The antibody Fv in this example covered a surface of mixed chemistry on a DUF5659 domain-containing protein from Clostridiaceae. Helices presented aromatic and aliphatic side chains beside charged ones, and neighbouring strands and loops offered further nonpolar surface and hydrogen-bonding groups. All structures and binding effects described here, however reasonable, were computed rather than measured.

Target sequence: MYGDFDSPVIKNFKNLYDEGYRCILYEVDKRDNLFTVHLKNFQNEDTRMFKCNPDEGAVLQNYIDRLS

Starting Fv: VH: QVQLVQSGAEVKKPGASVKVSCKAFGYTFTDYFIHWVRQAPGQGLEWVGWIYPKSGKTNYAQKFQGRVTMTRDTSISTAYMELSRLRSDDTAVYYCAREKLFSPVLDIWGQGTMVTVSS VL: DIQMTQSPSSVSASVGDRVTIACRASESISSVLNWYQQRPGKAPQLLIYAASRLQSGVPSRFSGSGSGTDFTLTINSLQPEDFATYYCQQSLSDPWTFGGGTKLEIK

Backbone model:
Amino acid sequence: MYGDFDSPVIKNFKNLYDEGYRCILYEVDKRDNLFTVHLKNFQNEDTRMFKCNPDEGAVLQNYIDRLS
Amino acid sequence: QVQLVQSGAEVKKPGASVKVSCKAFGYTFTDYFIHWVRQAPGQGLEWVGWIYPKSGKTNYAQKFQGRVTMTRDTSISTAYMELSRLRSDDTAVYYCAREKLFSPVLDIWGQGTMVTVSS
Amino acid sequence: DIQMTQSPSSVSASVGDRVTIACRASESISSVLNWYQQRPGKAPQLLIYAASRLQSGVPSRFSGSGSGTDFTLTINSLQPEDFATYYCQQSLSDPWTFGGGTKLEIK
Repeated sequence: MYGDFDSPVIKNFKNLYDEGYRCILYEVDKRDNLFTVHLKNFQNEDTRMFKCNPDEGAVLQNYIDRLS
Repeated sequence: QVQLVQSGAEVKKPGASVKVSCKAFGYTFTDYFIHWVRQAPGQGLEWVGWIYPKSGKTNYAQKFQGRVTMTRDTSISTAYMELSRLRSDDTAVYYCAREKLFSPVLDIWGQGTMVTVSS
Repeated sequence: DIQMTQSPSSVSASVGDRVTIACRASESISSVLNWYQQRPGKAPQLLIYAASRLQSGVPSRFSGSGSGTDFTLTINSLQPEDFATYYCQQSLSDPWTFGGGTKLEIK
């Protein structure tokens, strides 16, 4: 259930996942140390990119890399 | 224990249909995409398509469009793949597999279901 | 559709050897490339995702590298249990496509 995620950034990321977006790339931008996330909706080919502050980025990176 | 358990082997005649089931255990079924991948004897892996159990949305490889239907029953955490108008080159092991959360990759696979199509 | 080409199609090696398997995509897939191991009679198992990320529980002797169109899977210090067929797979775009596989035989 969505209620088992405590972080607002994780909840927002999961909402995009429910719409069909998957993270195809994430990286730390060396120029500004922001966490950059690239998403693609595989059904309609829409792409999005957004940057997270370092705290949000750390949360997302752990979530994406976590043991499933 | 996270696992996917598939229905048993099937033997079919050309022109028939087959419906394979895939029951999920140990995780929240509706949170993860389920893919179907097949492997003809002695051959490599071929992607059939995916279903997202929460919404029921699907996408199929073009070669199966019109012959495959993927469904699910969320009350019993089970995904289904039905393939119609079977022909001998549909003979394969059919796997269901769970997509890793947020990453487009298959981290948990069912044991496979052999479907044999012979006259 | 993105075609995935694997080489070699088979390789024989001894326990302790270093083995490298190549995978090439017909167009750039960034780093959206996965590796699976399939032991005889078993379902595939995930080894590497996102080109270089090791799945939990996979021994550290496995590693992946590459981006764009050219990727490698490396097994350092080959073990008897590594006898299997290895598949690369792109998941940047539907349809997801697999390489033809590399069969690894232990001498």

Numbering runs sequentially along each chain, not by an antibody scheme. Binder residues are marked VH or VL, and all others belong to the target. Each step was compared with the baseline, the best design up to that point.

## Step 1: VL 94

The swap VL p.Asp94Leu, in CDR-L3, was predicted to bind better and became the baseline. Both side chains lay against the target's Phe42. Leucine probably suited that aromatic ring better, and it also removed a negative charge from the vicinity of Glu45.

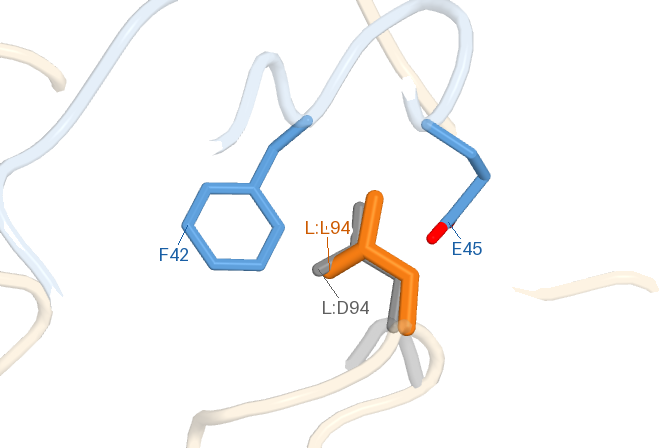
VL p.Asp94Leu beside Phe42 and Glu45, with the old side chain gray, the new one orange and target residues blue. Each close-up shows one of several predicted models, with close polar atoms joined by dashes; only those that persist from model to model count as bonds in the text.

## Step 2: VH 32 and VL 94

Together, VH p.Tyr32His and VL p.Leu94Thr ranked higher, and both were carried forward. The threonine kept the Phe42 contact and added a hydrogen bond to Glu45, which a leucine side chain cannot make. In CDR-H1, the tyrosine had grazed Tyr17 and Leu67, while histidine grazed only Tyr17. The new bond is a plausible explanation, but neither swap was tested alone.

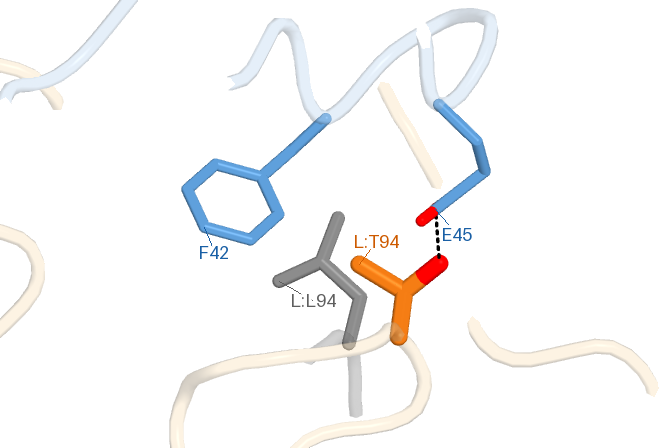
VL p.Leu94Thr with target Phe42 and Glu45.

## Step 3: VH 101

With VH p.Leu101Asp in CDR-H3, the design ranked far lower and was set aside. Leucine had rested on Tyr17 and Leu67; aspartate instead hydrogen-bonded to Tyr63 and formed a salt bridge with Arg66. These polar contacts apparently did not repay the loss of nonpolar packing and the cost of stripping water from a carboxylate.

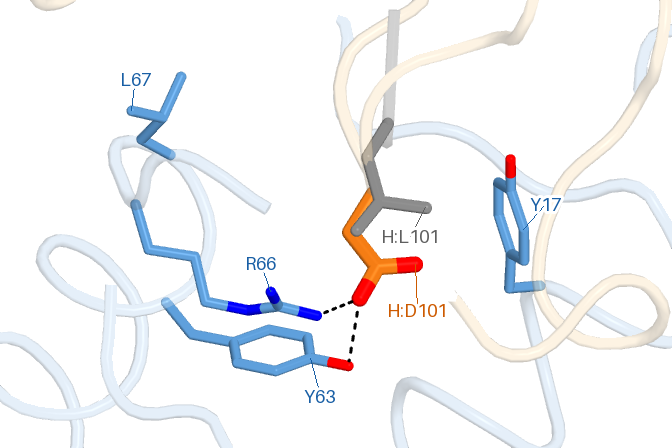
VH p.Leu101Asp among target Tyr17, Tyr63, Arg66 and Leu67.

## Step 4: VH 52 and 54

The CDR-H2 pair VH p.Tyr52Trp and VH p.Lys54Gly was predicted to bind far worse. In the baseline, the tyrosine lay against Tyr17 and hydrogen-bonded to Asp18, while the lysine formed a salt bridge with Asp18. The variant could not be placed reliably, so disruption around that aspartate remained an inference.

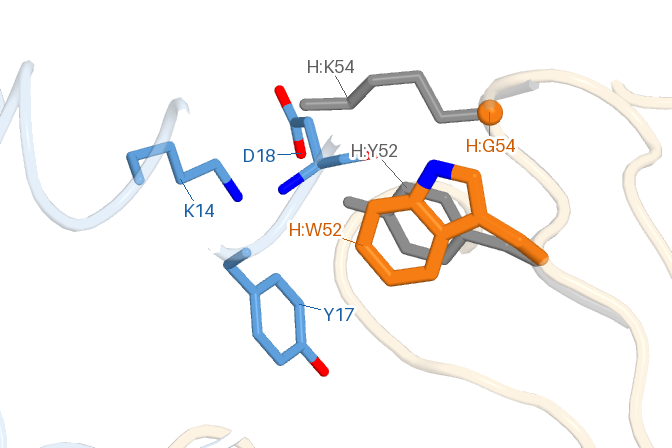
VH p.Tyr52Trp and VH p.Lys54Gly laid onto the earlier pose, near target Lys14, Tyr17 and Asp18.

## Step 5: VH 31

VH p.Asp31Asn, in CDR-H1, ranked far lower. A backbone hydrogen bond to Tyr17 gave way to a glancing contact, and VL Trp96 lost its packing against Phe42. Removing a negative charge near Lys14 may have mattered in this baseline, but the contacts did not readily explain so large a drop.

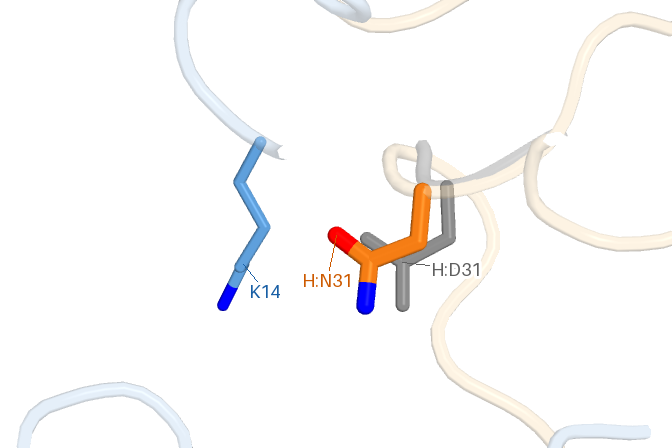
VH p.Asp31Asn near target Lys14.

## Step 6: VH 58 and 99

Combining VH p.Thr58Val with VH p.Glu99His gave a design predicted to bind much worse. The CDR-H2 threonine had made a backbone hydrogen bond to Gln43, and the CDR-H3 glutamate a salt bridge with Arg22. No dependable model of the new complex emerged, although histidine would lack the negative charge that paired with the arginine.

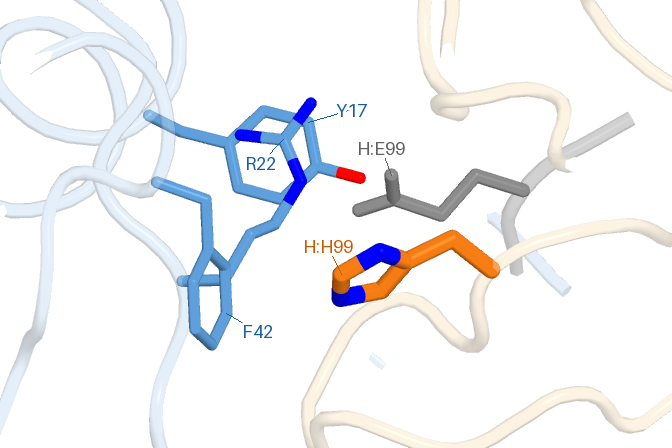
VH p.Glu99His with target Tyr17, Arg22 and Phe42.

## Step 7: VH 99 and 100

The adjacent swaps VH p.Glu99Thr and VH p.Lys100Arg ranked far lower. Arginine preserved the charge of the lysine, which had touched Ser68, but threonine could not reproduce the salt bridge to Arg22. That loss was a likely cause, though the variant's position on the target was too uncertain to check.

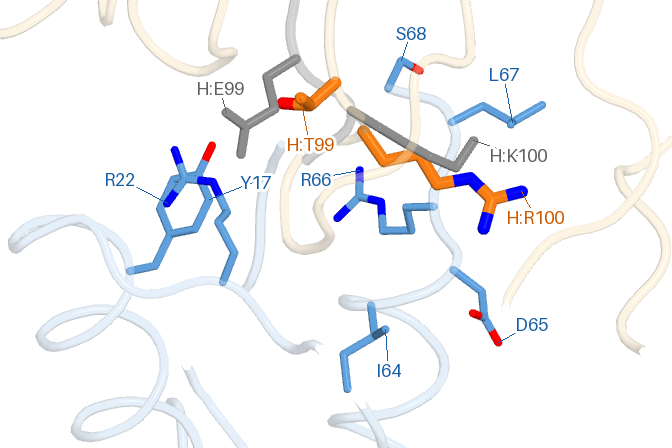
VH p.Glu99Thr and VH p.Lys100Arg with target Tyr17, Arg22 and Ile64 through Ser68.

## Step 8: VH 35 and VL 96

A design carrying VH p.His35Asn and VL p.Trp96Val was predicted to bind far worse. The CDR-H1 histidine had only brushed Arg22, whereas the CDR-L3 tryptophan had pressed against Phe42. Neither replacement kept a steady contact, and packing elsewhere against Asp18, Arg22 and Leu67 was reduced. The smaller side chains probably fell short of the target.

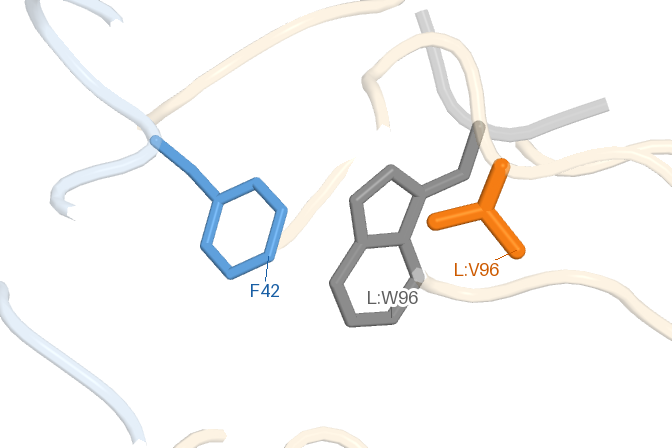
VL p.Trp96Val beside target Phe42.

## Step 9: VL 94

Restoring the original residue through VL p.Thr94Asp ranked far lower. Threonine had touched Phe42 and bonded to Glu45; the aspartate variant gave no trustworthy pose. Aspartate had now trailed both leucine and threonine in single swaps, consistent with repulsion between its carboxylate and Glu45.

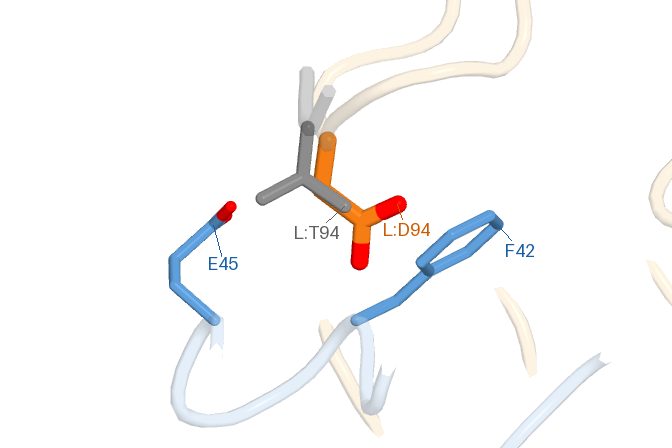
VL p.Thr94Asp with target Phe42 and Glu45.

## Step 10: VH 99 and 100

VH p.Glu99Trp with VH p.Lys100His was predicted to bind much worse. Rings replaced the flexible, charged side chains that had met Arg22 and Ser68, and the complex could not be modelled with confidence. Every variant lacking VH Glu99 had fallen sharply, which implicated its salt bridge, although each carried a second swap.

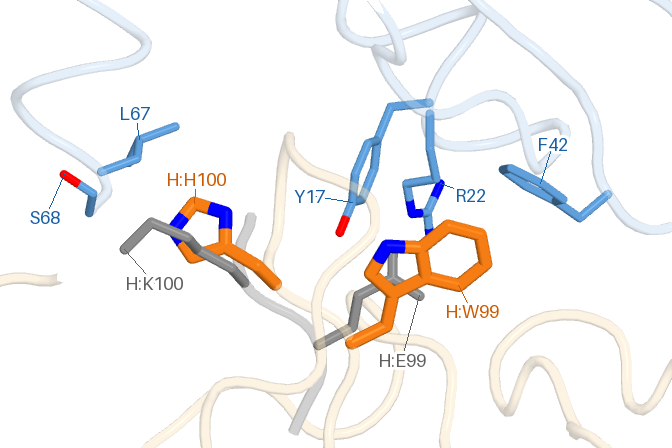
VH p.Glu99Trp and VH p.Lys100His among target Tyr17, Arg22, Phe42, Leu67 and Ser68.

## Step 11: VH 50 and VL 96

After VH p.Trp50Asn and VL p.Trp96Leu, the Fv ranked far lower, leaving the step 2 design as the baseline. Both tryptophans had contacted Phe42, and the one in CDR-H2 also met Gln43. The new contacts were uncertain. As in step 8, smaller residues may have left Phe42 poorly covered.

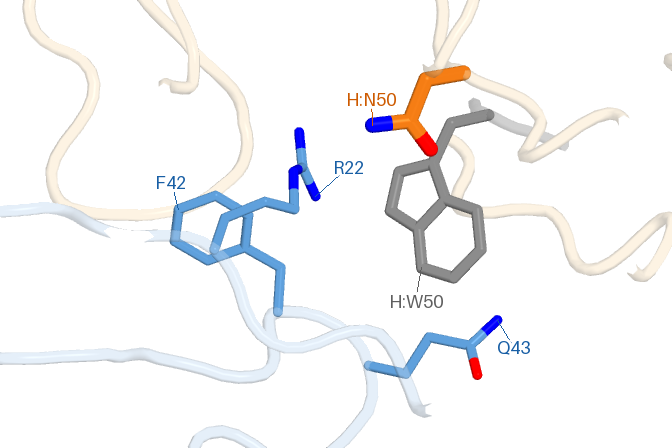
VH p.Trp50Asn near target Arg22, Phe42 and Gln43.

## Step 12: VH 101 and VL 92

Introducing VH p.Leu101Tyr and VL p.Leu92Tyr produced a design predicted to bind better, and it became the baseline. VH Tyr101 retained the leucine's contacts with Tyr17 and Leu67 and also reached Phe13 and Tyr63. In CDR-L3, VL Tyr92 kept a backbone hydrogen bond to Lys40 and added packing against Ile24.

Meanwhile, VH Phe102 exchanged Tyr63 and Leu67 for Cys23, Leu39 and Ile64, and VL Ser93 lost its bond to Lys40. Broader nonpolar coverage probably explained the gain, but the credit could not be divided between the swaps.

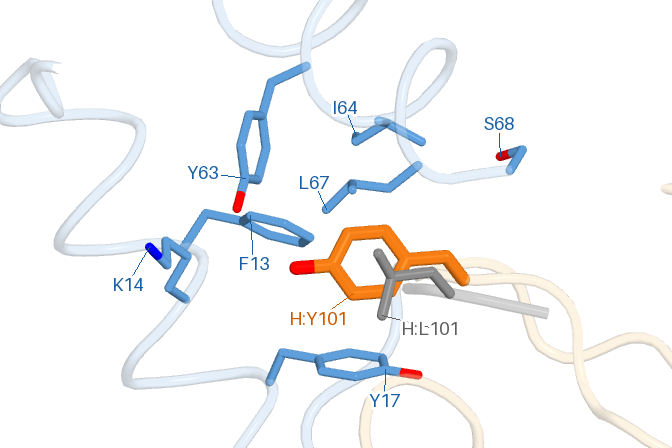
VH p.Leu101Tyr among target residues including Phe13, Tyr17, Tyr63 and Leu67.

## Step 13: VH 31 and VL 53

Paired with VL p.Arg53Asn, VH p.Asp31Asn ranked about level with the baseline, and neither was kept. This time VH Asn31 preserved the backbone bond to Tyr17, suggesting that the penalty in step 5 depended on context. In CDR-L2, the arginine's packing and hydrogen bond with Tyr26 disappeared without evident net cost.

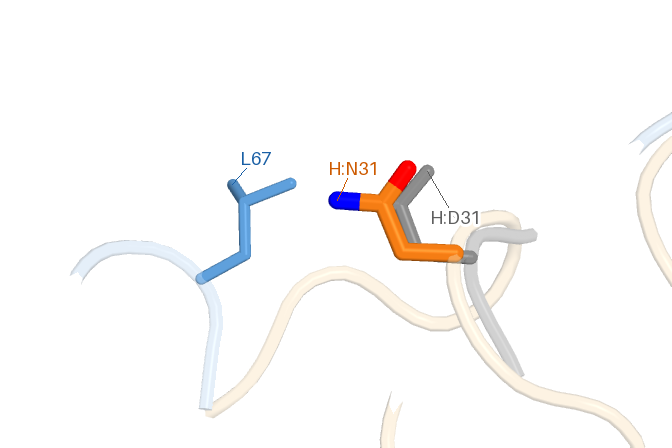
VH p.Asp31Asn with target Leu67.

## Step 14: VH 31 and 106

VH p.Asp31Asn plus VH p.Leu106Ile left predicted binding essentially unchanged, so the baseline stood. The backbone bond to Tyr17 again survived, and neither residue at VH 106, in CDR-H3, made steady contact with the target. A negative charge at VH 31 appeared dispensable in this background.

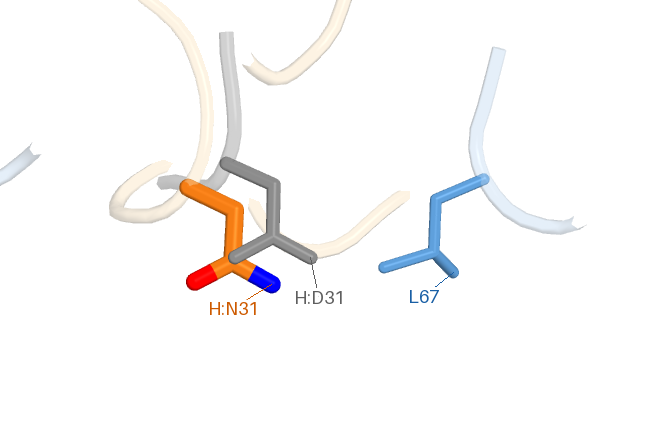
VH p.Asp31Asn, shown alongside target Leu67.

## Step 15: VH 52 and 59

The CDR-H2 swaps VH p.Tyr52Phe and VH p.Asn59His ranked about the same as the baseline and were not adopted. Phenylalanine lost the hydrogen bond to Asp18 but still lay against Tyr17 and Asp18. Histidine traded the asparagine's bond to the Phe42 backbone for packing against Gln43. Unless the swaps offset each other, the ring at VH 52 served well enough without its hydroxyl.

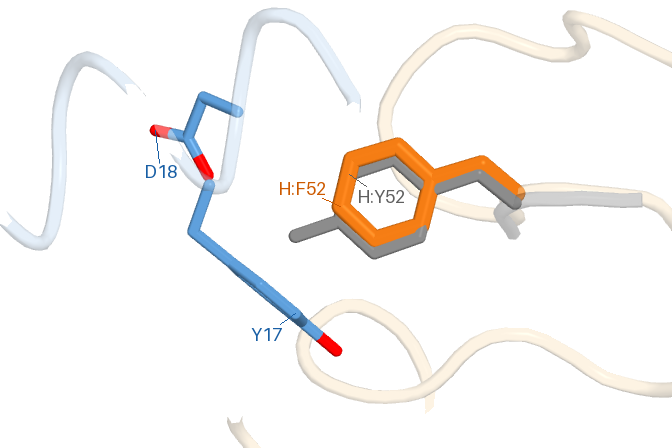
VH p.Tyr52Phe beside target Tyr17 and Asp18.

## Step 16: VH 57 and 102

With VH p.Lys57Phe and VH p.Phe102Val, the Fv was predicted to bind worse. Valine kept the main-chain hydrogen bond with Cys23 and packed against Phe13 and Cys23, but no longer reached Tyr17, Leu39 or Ile64. In CDR-H2, the new phenylalanine rested on Gln43, which lysine had only skimmed. VL Thr94 also lost a bond to Glu45. Underfilling the hydrophobic patch was a likely cause, though not an isolated one.

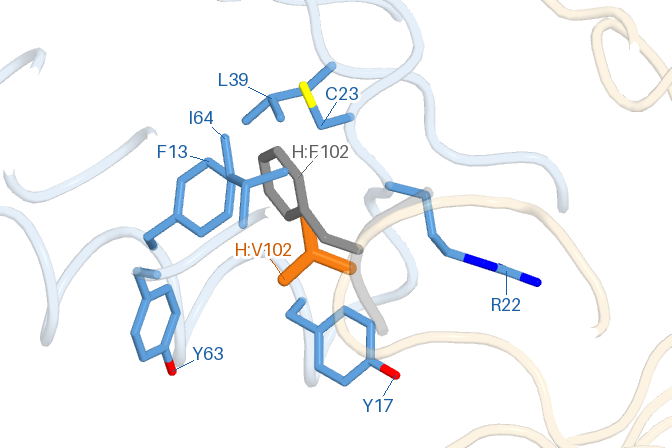
VH p.Phe102Val among target residues including Phe13, Tyr17, Cys23, Leu39 and Ile64.

## The resulting design

The step 12 design was the best overall, carrying VH p.Tyr32His, VH p.Leu101Tyr, VL p.Leu92Tyr and VL p.Asp94Thr. It ranked far higher than the start, and its interface was predicted with moderate confidence.

Final Fv: VH: QVQLVQSGAEVKKPGASVKVSCKAFGYTFTDHFIHWVRQAPGQGLEWVGWIYPKSGKTNYAQKFQGRVTMTRDTSISTAYMELSRLRSDDTAVYYCAREKYFSPVLDIWGQGTMVTVSS VL: DIQMTQSPSSVSASVGDRVTIACRASESISSVLNWYQQRPGKAPQLLIYAASRLQSGVPSRFSGSGSGTDFTLTINSLQPEDFATYYCQQSYSTPWTFGGGTKLEIK

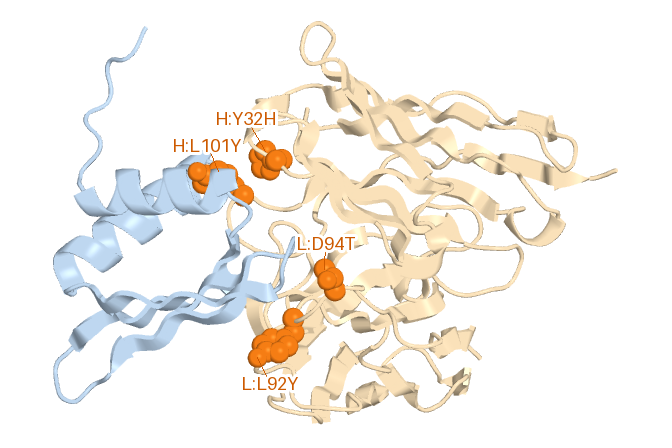
The final complex, with the target pale blue, the binder pale orange and side chains that differ from the start as orange spheres.

For this target, the predictions favored aromatic side chains at VH 101 and VH 102, covering the patch around Phe13 and Tyr17, together with tyrosine at VL 92 against Ile24. They also favored keeping tryptophans at VH 50 and VL 96 around Phe42, glutamate at VH 99 opposite Arg22, and tyrosine or phenylalanine at VH 52 with VH Lys54 beside Asp18. Most of these preferences rested on paired swaps.

VL 94 fared best with an uncharged residue, and threonine there could both touch Phe42 and bond to Glu45. The clearest choices to avoid were aspartate at VL 94 or VH 101. Designs that shrank the aromatics facing Phe42 or the hydrophobic patch, or removed the charged partners of Arg22 or Asp18, were likewise predicted to bind worse.